Designing a minibinder against a Streptomyces DUF4352 domain-containing protein

Target sequence: MLLTLTACGGNEPSTPTVSKTSSSPEPAATTSNSPSPTPTDTTYKLGETAKVTTDDASFTVTALAYTQPVKGPQPPDPTTQGGDVWATVEAKVCSVSGITLTVTQFPWSLAYADGTVVKVTGSTGGDLPKPEFPMDQPIKNGRCIKGKIPFPVMNNIRPERVVYAPEALSATPVEWTIPKQ

Starting minibinder sequence: GAWLDLEVQGDELMFPYDPNKPNHIRVYDEDSGRRYDVYPDGRRVTVYSEEDGFRVTFDVDVD

All structures and binding outcomes described here came from computational prediction, and none was measured in an experiment.

Round 1. The mutation E30R left predicted binding essentially unchanged from the starting design, which served as the template. Binder E30 sat in a loop and rested against target F106. Arginine kept that contact and added a hydrogen bond to the backbone of F106. Both side chains have a stretch of methylene groups that can lie against an aromatic ring, which may explain why reversing the charge mattered so little. The extra hydrogen bond brought no evident gain, and E30 was retained.

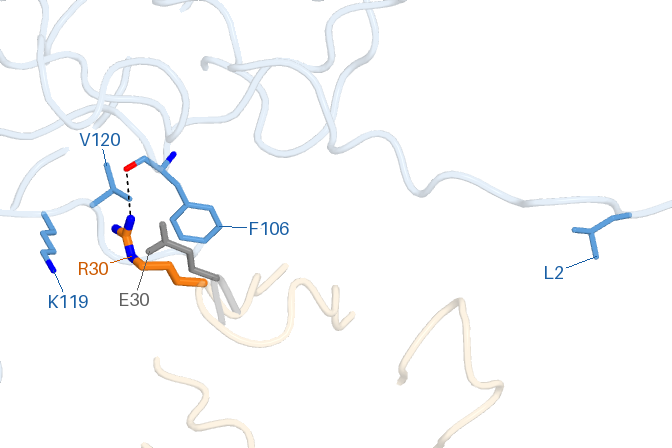
Binder mutation E30R near target F106, K119 and V120, with the old side chain in gray, the new one in orange and target residues in blue. Dashes in these pictures mark polar contacts in a single prediction; the description keeps to bonds found in a majority of the models.

Round 2. F15S was predicted to diminish binding sharply. F15, on the binder's second strand, had only grazed target S123, yet the serine variant could not be placed on the target with confidence. So slight a contact did not explain so large a loss. A bulky hydrophobic residue on a strand often supports the fold, and a small polar replacement may have removed that support. The template kept F15.

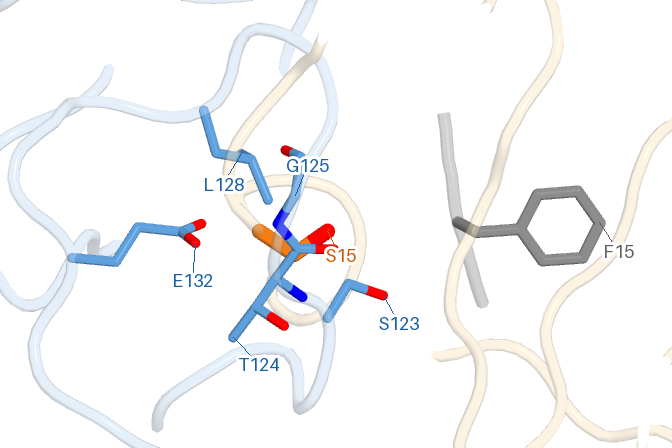
F15S overlaid on the earlier design's pose, with target S123, T124, G125, L128 and E132.

Round 3. With M14Y, predicted binding stayed about the same. Binder M14, also on the second strand, made a hydrogen bond from its backbone to target S123. Tyrosine preserved this bond and laid its ring against target P76. Aromatic rings often pair well with proline, but here the added contact yielded no clear advantage, and the mutation was not adopted.

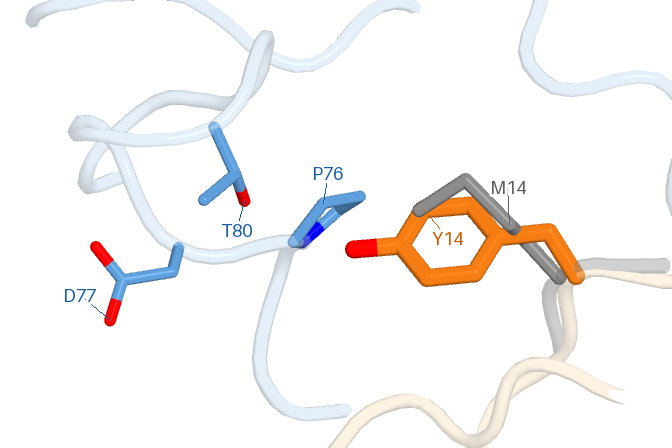
M14Y beside target P76, D77 and T80.

Round 4. A2R and Y28H were made together, and the modelled interface improved. Binder position 2, on the first strand, had no consistent contact with the target as either alanine or arginine. On the third strand, H28 did what Y28 had done: its ring lay against target F106 and M135, while its backbone hydrogen-bonded to that of G122. A smaller, more polar ring could evidently fill this site. The unchanged contacts did not account for the gain, and neither mutation could be credited alone. Both entered the template.

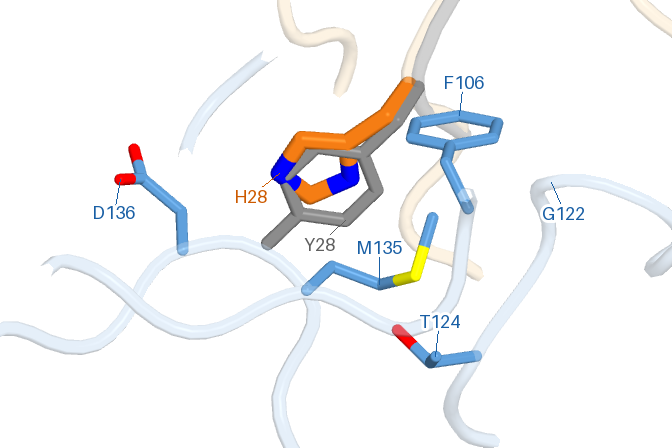
Y28H among target F106, G122, T124, M135 and D136.

Round 5. The pair R26F and E30N greatly reduced predicted binding. In the template, R26 on the binder's third strand shared a backbone hydrogen bond with target T124, and E30 lay against target F106. The double mutant had no reliable binding pose, so its contacts could not be read. A rigid phenyl ring may have fitted poorly at position 26, or the shorter asparagine may have altered the loop at position 30, but the round could not separate these possibilities. Both mutations were discarded.

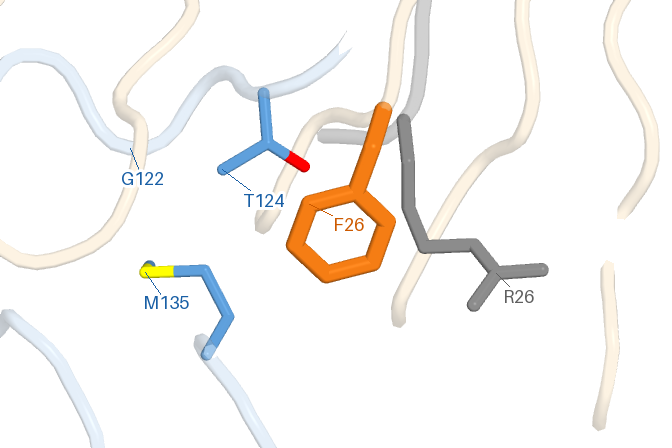
R26F superposed on the earlier design's pose, with target G122, T124 and M135.

Round 6. Under P16Y, the modelled interface deteriorated severely. Binder P16, on the second strand, had been in contact with target P73, and the tyrosine variant gave no dependable pose. Proline is compact and restricts the backbone, whereas tyrosine is much larger and leaves the backbone freer. Crowding or a change in local shape could therefore have been responsible. P16 stayed in the template.

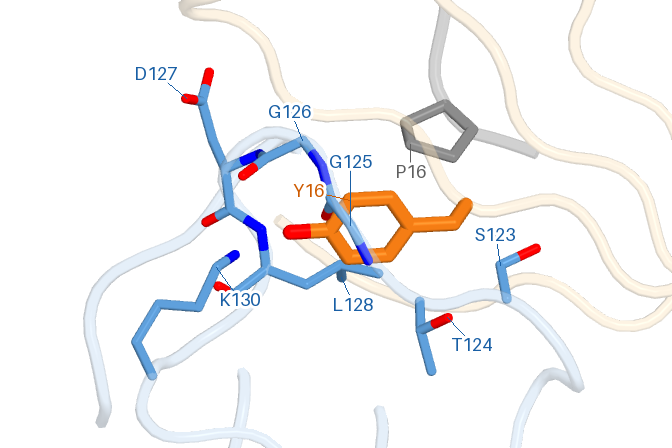
P16Y placed on the earlier design's pose, with the target stretch from S123 to L128 and K130.

Round 7. R35A was predicted to boost binding. R35, on the binder's fourth strand, had formed a salt bridge with target D136, while alanine made no lasting contact with the target. The contacts alone thus did not explain the improvement. One possibility was that the salt bridge repaid less than it cost, since pairing charges means shedding water and restraining a long, flexible side chain. A35 was carried forward alongside R2 and H28.

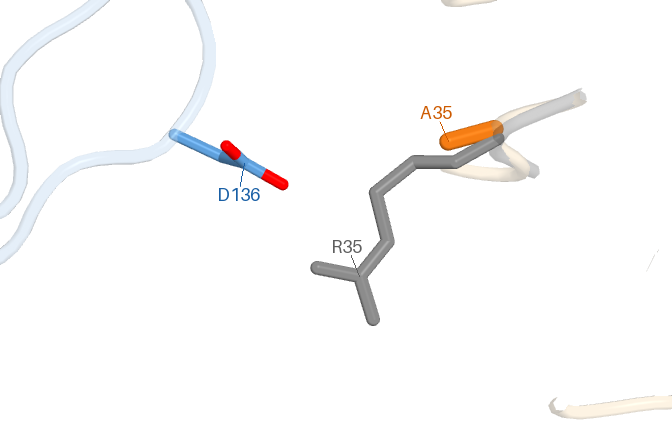
R35A and target D136.

Round 8. E51D was predicted to be harmless, though it offered no benefit. This binder loop position had no persistent contact with the target before or after the mutation. Shortening the side chain by one methylene group while keeping its negative charge presumably changed little that the target could sense. The template retained E51.

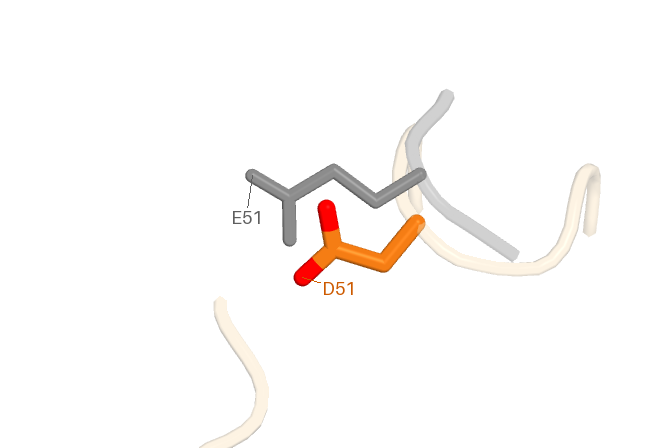
E51D, with no target residue near enough to be drawn.

Round 9. Predicted binding fell when M14Q and E30A were combined. Binder Q14 kept the backbone hydrogen bond to target S123, and A30 still touched target F106, so no lost contact accounted for the decline. Glutamine is more polar than methionine, and alanine offers a ring less surface than glutamate does. Either difference might have mattered, but the two were not tested separately. Neither mutation was kept.

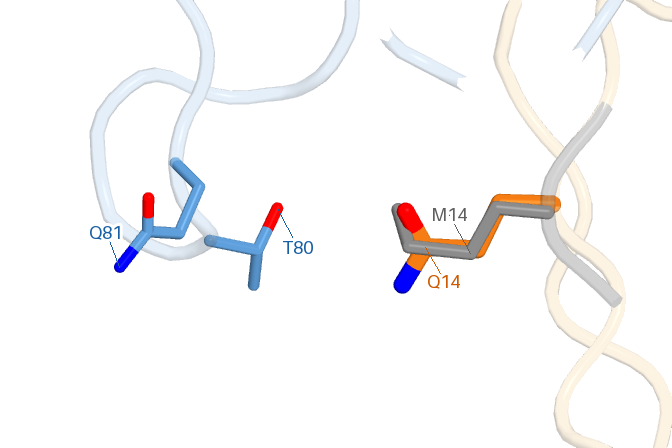
M14Q near target T80 and Q81.

Round 10. M14F was predicted to be helpful. Phenylalanine maintained the binder's backbone hydrogen bond to target S123 and added packing against target P76, which methionine had lacked. Tyrosine had made the same contacts in round 3 without a gain, so reaching P76 was not a sufficient explanation. The site may have preferred a purely nonpolar ring, because a hydroxyl group is costly to shield from water without a partner. That inference was tentative, as the two rings were tested on different templates. F14 joined R2, H28 and A35.

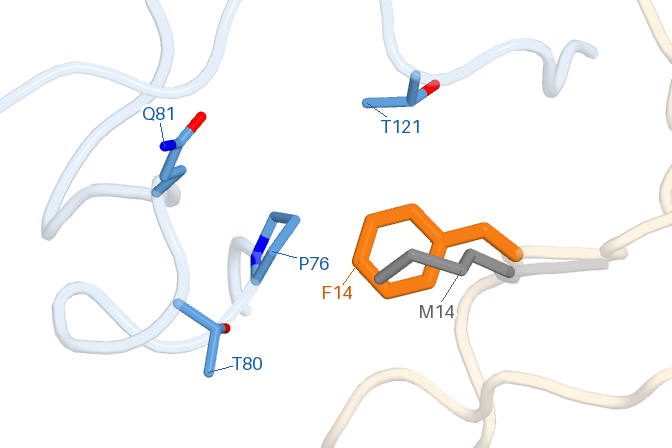
M14F with target P76, T80, Q81 and T121.

Round 11. D29L caused a steep drop in predicted binding. D29, on the binder's third strand, had made only glancing contact with target F106, and the leucine variant had no trustworthy pose. The old contact offered little explanation. An aspartate near the end of a strand often stabilizes the following turn through hydrogen bonds, which leucine's side chain cannot form. D29 may in this way have held its neighbors H28 and E30 in position, and it was retained.

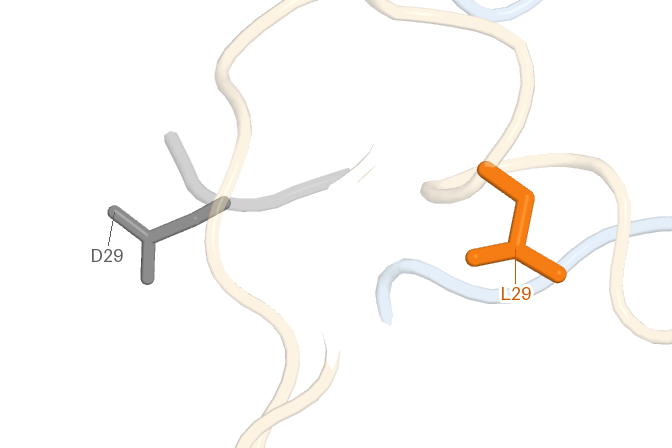
D29L overlaid on the earlier design's pose, with no target residue within drawing range.

Round 12. G1R was predicted to be harmful. The binder's N-terminal glycine had just brushed target Q74, whereas arginine at this position found no regular partner. The neighboring binder residue R2 now lay against Q74 instead. This suggested that the terminus had rearranged to accommodate the large, charged side chain, although the reason for the decline remained uncertain. The template kept G1.

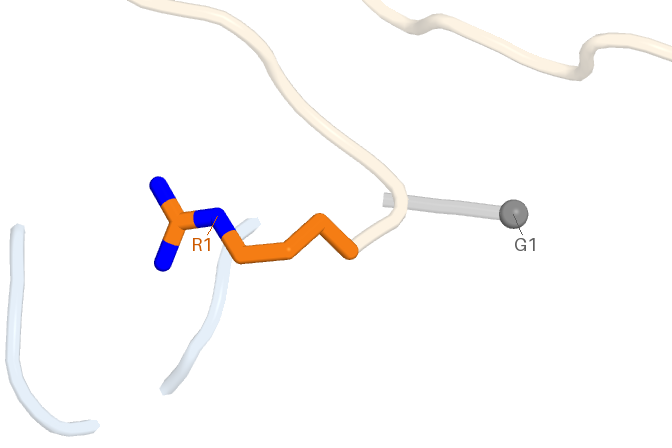
G1R, with the old binder superposed on the new pose and no target residue close enough to appear.

Round 13. Predicted binding was drastically reduced by W3I. On the binder's first strand, W3 had packed against target P75, P76, W86, T121 and S123 and hydrogen-bonded to the backbone of Q74. With isoleucine, no convincing pose was obtained. Tryptophan combines a broad, flat surface with a ring NH that can donate a hydrogen bond, which suited this proline-rich, aromatic site. Isoleucine is hydrophobic but has neither feature, and this probably explained the loss. W3 was preserved.

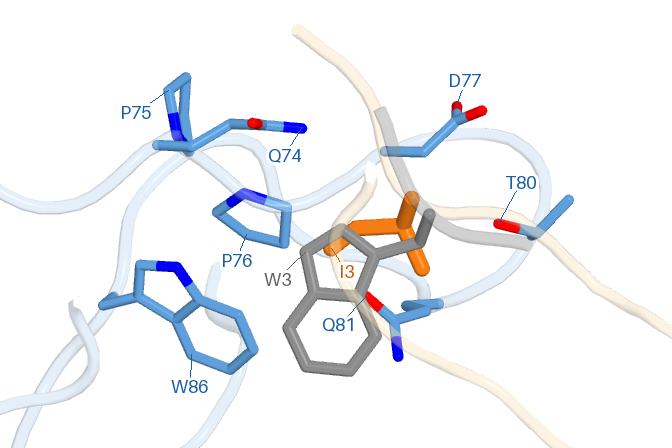
W3I among target Q74, P75, P76, D77, T80, Q81 and W86.

Round 14. R26Q made no appreciable difference to predicted binding. Binder Q26 formed the same backbone hydrogen bond with target T124 as R26 had. Because this bond joined the two main chains, it did not require a particular side chain, and the positive charge appeared dispensable. With nothing gained, the template remained as it was.

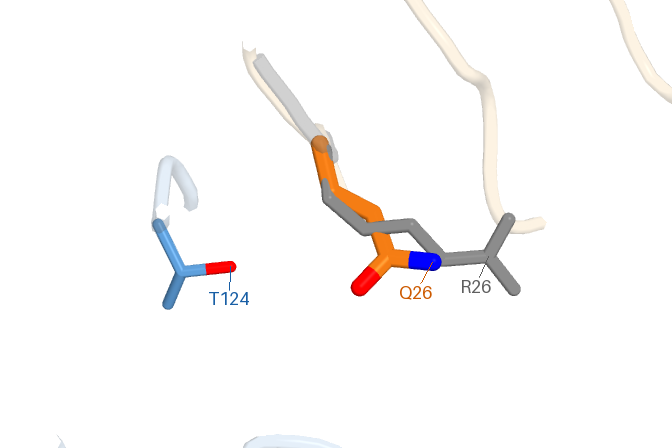
R26Q next to target T124.

Round 15. The modelled interface deteriorated with V27G. Position 27, on the binder's third strand, only skimmed target G122 and S123 as either residue. New contacts appeared elsewhere, with binder W3 against target L128, F14 against T121 and H28 against G122, so additional contacts did not guarantee a better design. Valine favors strand geometry, while glycine makes a backbone flexible. The mutation may have loosened the segment between positions 26 and 28, both of which bonded to the target's main chain. V27 was kept.

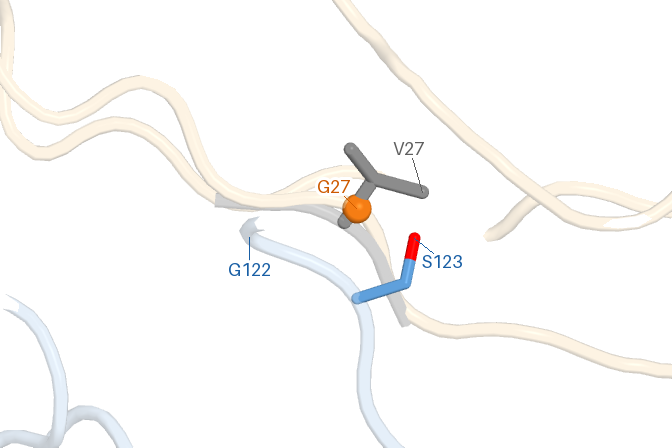
V27G alongside target G122 and S123.

Round 16. R26I left predicted binding effectively unchanged. The backbone hydrogen bond between binder position 26 and target T124 survived again. Charged, neutral polar and branched hydrophobic side chains had now performed alike here, which suggested that the backbone did most of the work. This tolerance did not settle the case of phenylalanine, which had been tried only with E30N. The template retained R26.

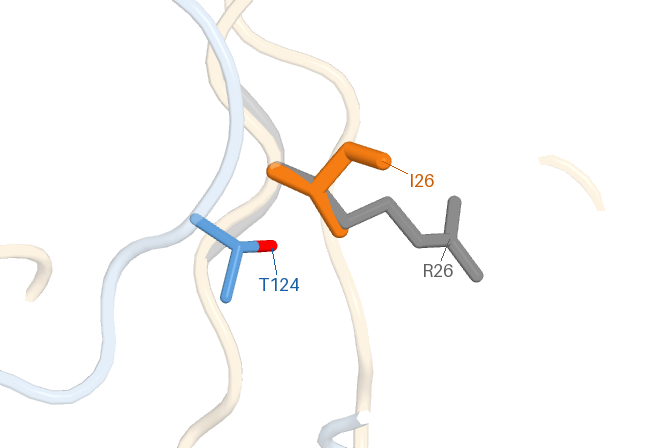
R26I next to target T124.

The best design overall was the template from round 10, carrying A2R, M14F, Y28H and R35A. Its predicted binding was far better than that of the starting design, and its interface was modelled with confidence.

Final minibinder sequence: GRWLDLEVQGDELFFPYDPNKPNHIRVHDEDSGRAYDVYPDGRRVTVYSEEDGFRVTFDVDVD

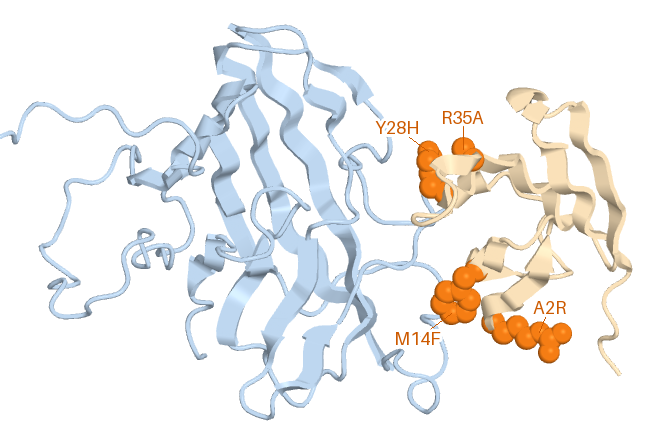
The whole final complex, with the target in pale blue, the binder in pale orange and side chains that differ from the start as orange spheres.

The predictions favored a binder that followed the target's G122 to G126 loop with backbone hydrogen bonds and set rings against the surfaces on either side. In the final model, the backbones of binder H24, R26 and H28 paired with those of target G126, T124 and G122, respectively, and the backbone of F14 bonded to target S123. Binder K21 added a salt bridge to target D127, although its value was never tested.

Among side chains, the predictions favored tryptophan at binder position 3, in the site around target P75, P76 and W86, and phenylalanine at position 14, against target P76. At position 28, histidine lay against target F106, M135 and D136, though its benefit was seen only together with A2R. Position 30 accepted the long side chains of glutamate and arginine beside target F106, and position 26 accepted arginine, glutamine and isoleucine. At position 35, alanine was preferred to an arginine paired with target D136.

The predictions argued against replacing W3 with a smaller aliphatic residue, putting a bulky ring in place of P16 or arginine in place of G1, and using the combinations R26F with E30N or M14Q with E30A. They also favored keeping F15, V27 and D29, which had little contact with the target but may have held the binding strands in shape.